The surface this binder covers is a patch of strands and loops on a cyclophilin-like domain-containing protein from Campylobacterales. It offers aromatic rings, prolines and leucines, interspersed with polar groups that include a glutamate and several lysines.

The target's sequence is: MRQKAWVYKEFEIQKFCLIALSFLSLMGFVKGENMQIIMNVKGAEFVLELEDNIATRDFLTLLPLSLEFSDYVGKEKIAPKLPKKLNTAGLNGYTPSVGDFFYFSPLGNLGIFYEKQPFHSGLVKLGKLDSKALAIIKAQDSNFVIEFKQIN

The starting design, a helical minibinder of 91 residues, is: QSEKRRKIIELFNQVAEVLEEAAKGGSEHDAFEASDMRRFAEAGANPGWKPTDEEFEEGARELINLAIEEGFGENPELRELFDEILALLDE

Predicted structure:
């Protein structure tokens, strides 16, 4: 009698914990997957994890997108303005790190920092490149195309 | 690029000079704002970017409004430059 009730209670608790853990994993996985995109550079494909903010959500609506990047002052690779400006409400600038993928609100363009840069109030962090993708991008001696597309 | 864009770029560089001078006392706030103004001016002059003059002017207004909201218009020299930029944008 006591063993059956105890085993049933423990089984129900374990099922609840497994369901809760699976739900948390699914929610985290779905969010992470929704904020990942494919970046193709010189025939190499990379997964780029985006920040989850109003600007990145807006940026996803423009994909697929192919942009020509050029060097800017030996510190960043930049593209011309996007087809439309991103929504940046509530975003107040930041201090970039090496490898950051950014949007510059006043000119409506994307870029990638490969050197350290100071704070800019018009900058929005969209994501960060892994070191392999960054090395390829930094090494470009002339203008090059980056293709951005959603995963599936 | 248009004469108006060139005048706005020059004024943005003058704003940056005032902020850079103010930052010599150690103000990180002034130094960061100066950097924003320099970045905008450099990007606006870069032929590889190709915003339309209208898009450039919208961005210029955005940066000046942000600077005013952050209190930089309390400096009389900056206020004069901000007013001059906004007057050009309103033409």

Every structure and every shift in binding described here comes from computation, with nothing measured.

The starting design is our first incumbent, the best design so far, on which each change is made. G59I replaces a glycine in the binder's third helix that only grazes the target's K85 and P106. Should we worry that it might wreck binding? Yes, binding is predicted to worsen greatly. The variant finds no convincing position on the target, perhaps because a branched side chain cannot fit where the helix passes so close.

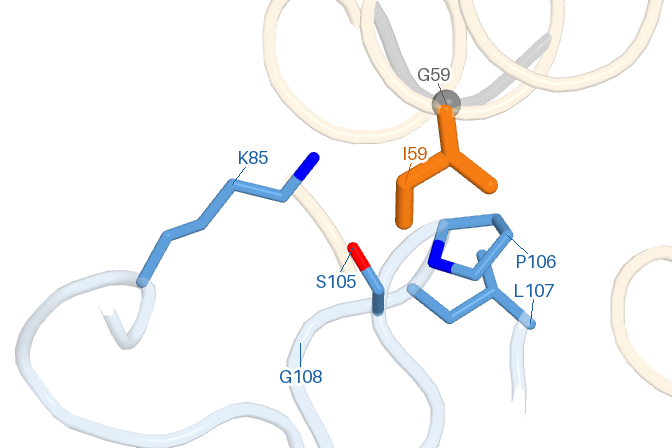
G59I on the incumbent's pose near target K85, P106 and L107, with the old residue gray, the new one orange and the target's residues blue. Only one of the repeated predictions is pictured each time, with dashes for its possible hydrogen bonds; only those that persist from model to model count as bonds in the text.

S35M and R39Q come together in the second helix. The binder's S35 skims target P118, F119 and H120, while its R39 forms a salt bridge with E76 and rests against F104 and H120. Is the pair expected to raise affinity or lower it? It is expected to raise it, and this design becomes the incumbent.

The binder shifts its seat. M35 lies against target Y72, V73 and K75, and Q39 makes a backbone hydrogen bond with Y72 while touching I78 and L107. Binder F32 trades target F119 for Q117 and L123, E33 gains a hydrogen bond to H120, and D36 loses one to S121. Methionine's long nonpolar chain plausibly suits the patch around Y72, but neither change can take the credit alone.

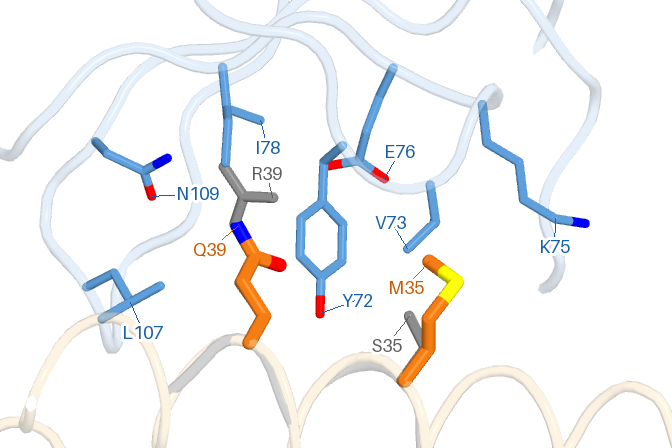
S35M and R39Q, with the two binders superposed, beside target Y72, V73, K75, E76 and I78.

E55L puts leucine in place of a third-helix glutamate that pairs with the target's K81. Does it represent an improvement? No, it is a large predicted regression, and the glutamate stays. The leucine makes no lasting contact, and binder W49 loses touch with target I78 and A79. A polar side chain seems better suited beside this lysine.

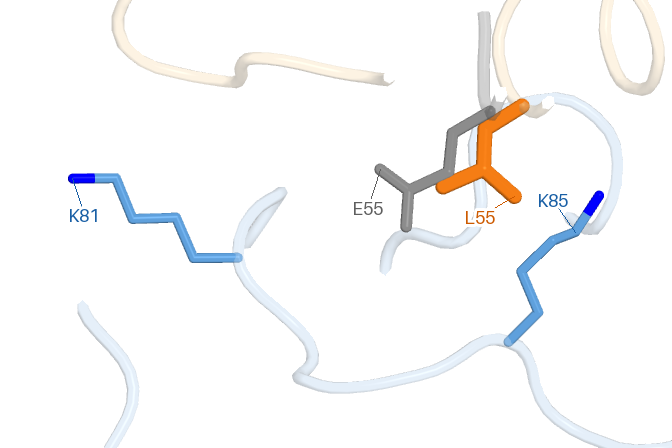
E55L near target K81 and K85.

G48V alters a binder loop glycine that brushes target P80, and G59L accompanies it at the glycine near K85 and P106. Would this design bind less well than the incumbent? Yes, far less well by prediction, so it is dropped. No reliable complex emerges. Crowding at position 59 would fit both isoleucine and leucine, although the valine may contribute.

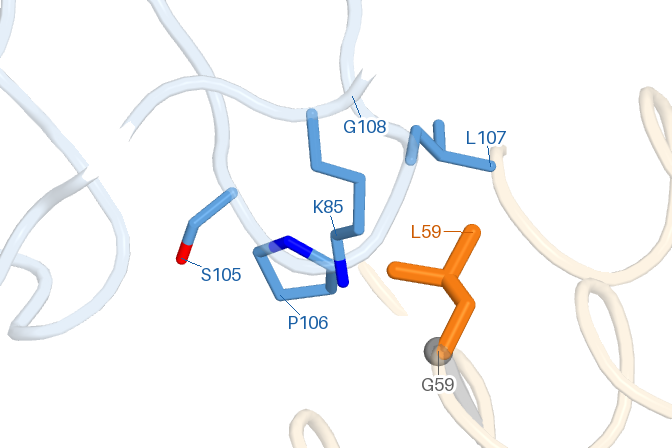
G59L on the incumbent's pose, beside target K85, P106 and L107.

F40H changes a second-helix ring that leans on target L107, while E55G removes the side chain bridging to K81. Do they hurt binding? Yes, the predicted harm is severe, and neither is kept. The binder cannot be placed with confidence. Histidine is a more polar partner for leucine, and glycine can loosen a helix, so either could be responsible.

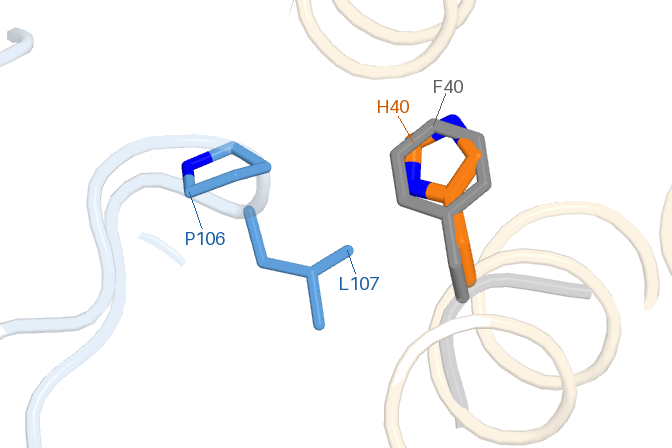
F40H on the incumbent's pose, next to target P106 and L107.

E62W replaces a third-helix glutamate that forms a salt bridge with target K85, hydrogen bonds to S105 and lies against P106. Is there reason to fear for binding? Yes, it is predicted to be much weaker, and the incumbent stands. There is no dependable bound arrangement to inspect, but tryptophan may simply be too large to sit against this target loop.

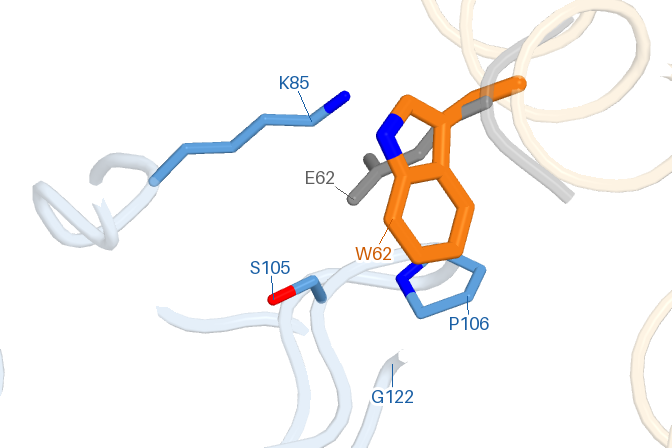
E62W among target K85, S105, P106 and G122.

E42S shortens a second-helix residue at the edge of target Y72, and L63Y enlarges a third-helix residue resting on P106. Should we expect affinity to rise or fall? It is expected to fall sharply, and both changes are left behind. With no trustworthy structure of the complex, the contacts cannot tell us which is to blame.

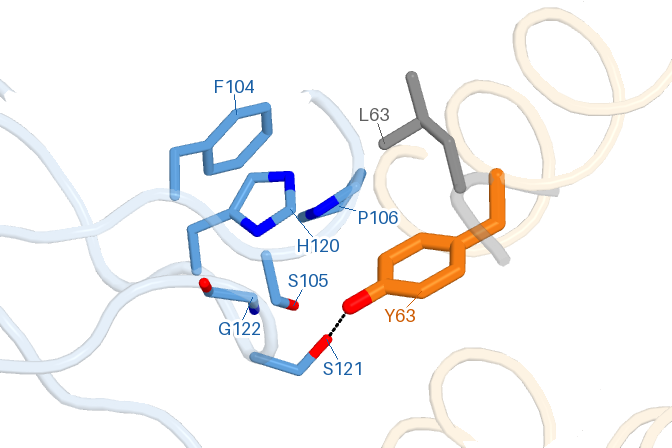
L63Y near target F104, P106 and H120.

P51L changes a proline in the loop between the binder's second and third helices, where it only just reaches target K81. Is this an improvement in binding? Yes, a large predicted improvement, and L51 joins the incumbent. The leucine settles against K81, although binder W49 gives up target A79. It probably covers the hydrocarbon stem of the lysine, and removing proline may also let the loop relax.

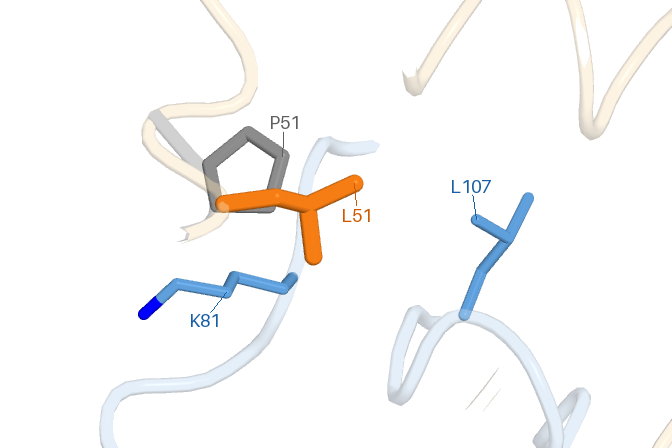
P51L beside target K81 and L107.

R38L and A43V both fall in the second helix, where R38 grazes target Y72 and A43 sits against L107. Would the pair bind more weakly than the incumbent? Yes, much more weakly in the prediction, so it is set aside. Each new residue keeps its predecessor's contact, and binder W49 regains A79, but F32 loses target F113 and L123, and M35 loses Y72. Valine's extra bulk might lever the helix away, though its effect is not isolated.

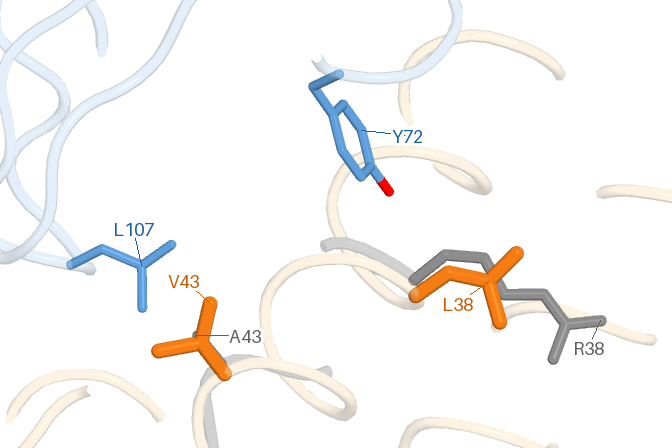
R38L and A43V with target Y72 and L107.

F82L swaps a fourth-helix residue that has no regular contact with the target. Does it harm binding? No, predicted binding is essentially unchanged, and the incumbent keeps F82. The leucine also stays clear of the target, which likely explains the result.

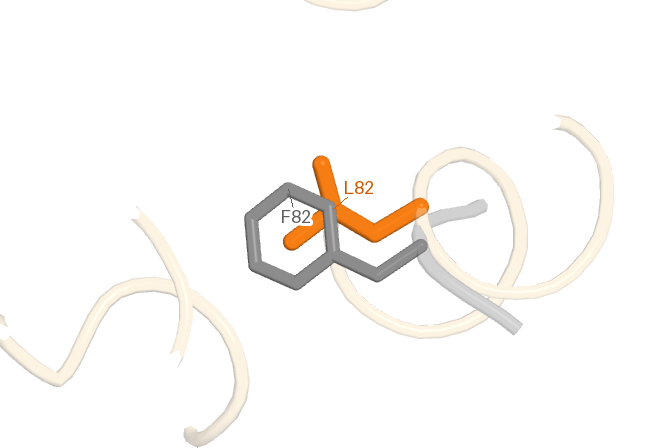
F82L, with no target residue near enough to be drawn.

E42I replaces the binder glutamate skimming target Y72, and E55Q takes the charge off the one that lies against K81 and pairs with it. Should we be anxious about binding? No, the prediction leaves it about where it was, and neither change is adopted. I42 still only brushes Y72, Q55 stays against K81 without the salt bridge, and binder W49 picks up A79. The charge at 55 thus seems dispensable, at least with L51 present. Glutamine may preserve a reach and polarity that leucine and glycine lack.

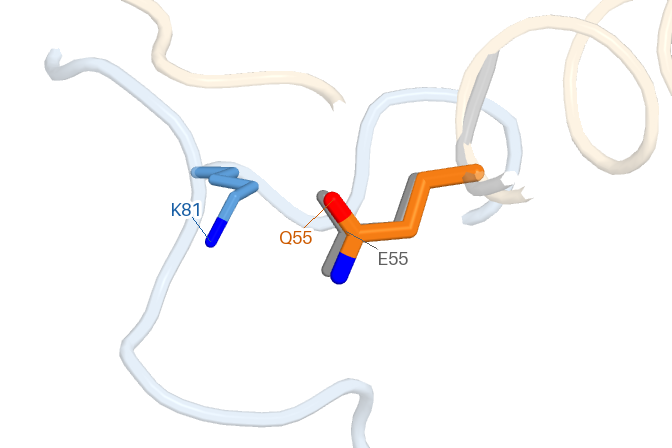
E55Q next to target K81.

D36K reverses the charge of a second-helix residue that touches target F104 and hydrogen bonds to H120. Is it expected to enhance affinity or reduce it? It is expected to enhance it, and K36 is carried forward. The lysine keeps the F104 contact and forms a salt bridge with target E76. Binder Q39 gains a hydrogen bond to E76, E42 gains one to Y72, and M35 rests against K75. The likely benefit is that a positive charge replaces a negative one near the target's glutamate.

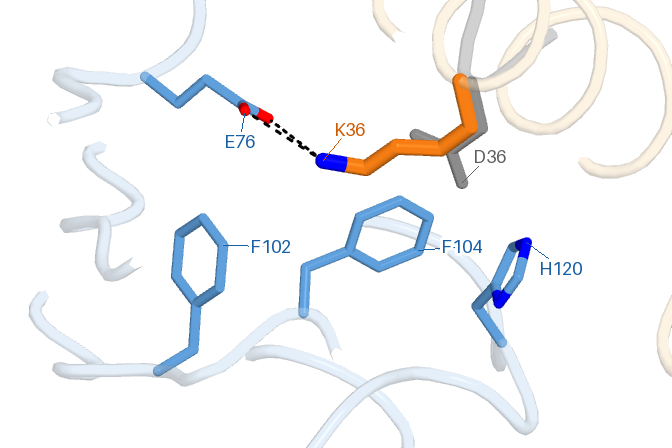
D36K among target E76, F102, F104 and H120.

L63Y, at the leucine on target P106, now comes with E70L. That third-helix glutamate touches target F119 and hydrogen bonds to both the side chain and backbone of S121. Does this design improve on the incumbent? No, modelled binding is neither better nor worse, so the incumbent remains. Y63 reaches F104 as well as P106, and L70 lies on F119 and H120. Binder L66 gains P106, while Q39 loses L107. New packing may offset the lost hydrogen bonds. Since tyrosine fits here, its earlier poor showing may reflect E42S or the different surrounding sequence.

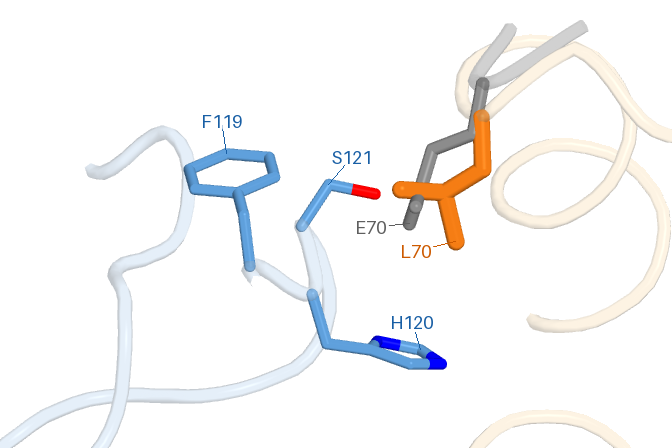
E70L beside target F119, H120 and S121.

E62V puts a small branched side chain where the binder's glutamate engages target K85, S105 and P106. Would it bind less well? No, it is predicted to bind about as well, and E62 is retained. Valine keeps only the P106 contact. The polar bonds therefore appear to add little, which points to size as the trouble with tryptophan.

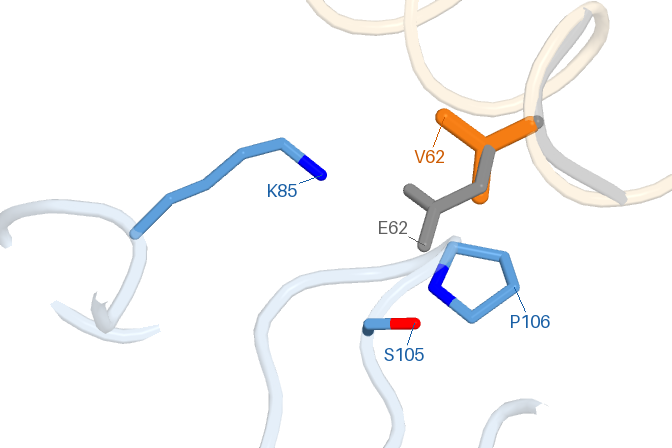
E62V near target K85, S105 and P106.

E33H changes a second-helix glutamate that hydrogen bonds to target H120, and E70I changes the one at F119 and S121. Do they damage binding? No, computed binding hardly moves, and the incumbent holds. H33 rests on H120 and bonds to the backbone of F119, while I70 scarcely reaches S121. Again the hydrogen bonds to S121 seem replaceable, although H33 could be compensating.

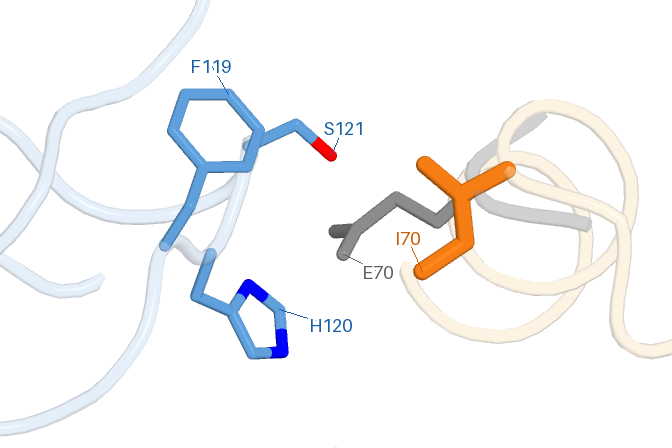
E70I alongside target F119, H120 and S121.

The best design overall carries S35M, D36K, R39Q and P51L, and is predicted to bind far better than the start, with a confidently modelled interface.

Its sequence is: QSEKRRKIIELFNQVAEVLEEAAKGGSEHDAFEAMKMRQFAEAGANPGWKLTDEEFEEGARELINLAIEEGFGENPELRELFDEILALLDE

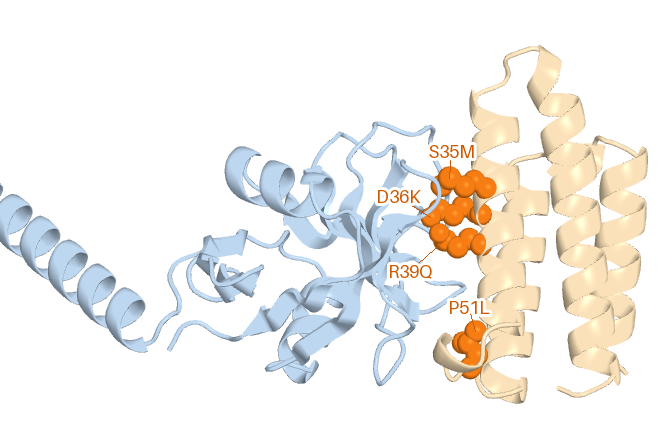
The whole final complex, with the target pale blue, the binder pale orange and the side chains that differ from the start as orange spheres.

What, then, does this target want from a binder? Along the second helix, the predictions favor a positive side chain at 36 facing target E76, and methionine at 35 together with glutamine at 39 around Y72. Binder F32 covers the patch around target F113 and L123, while F40, A43 and the loop's W49 gather on L107. At target K81, the predictions favor leucine at 51 and a long polar residue at 55, charged or not.

Binder positions 33, 62, 63 and 70 allow some variety, with no predicted gain. The predictions argue against bulk at 59, tryptophan at 62 and leucine at 55. Less certainly, because those changes come in pairs, they also argue against a polar ring at 40 or a larger residue at 43.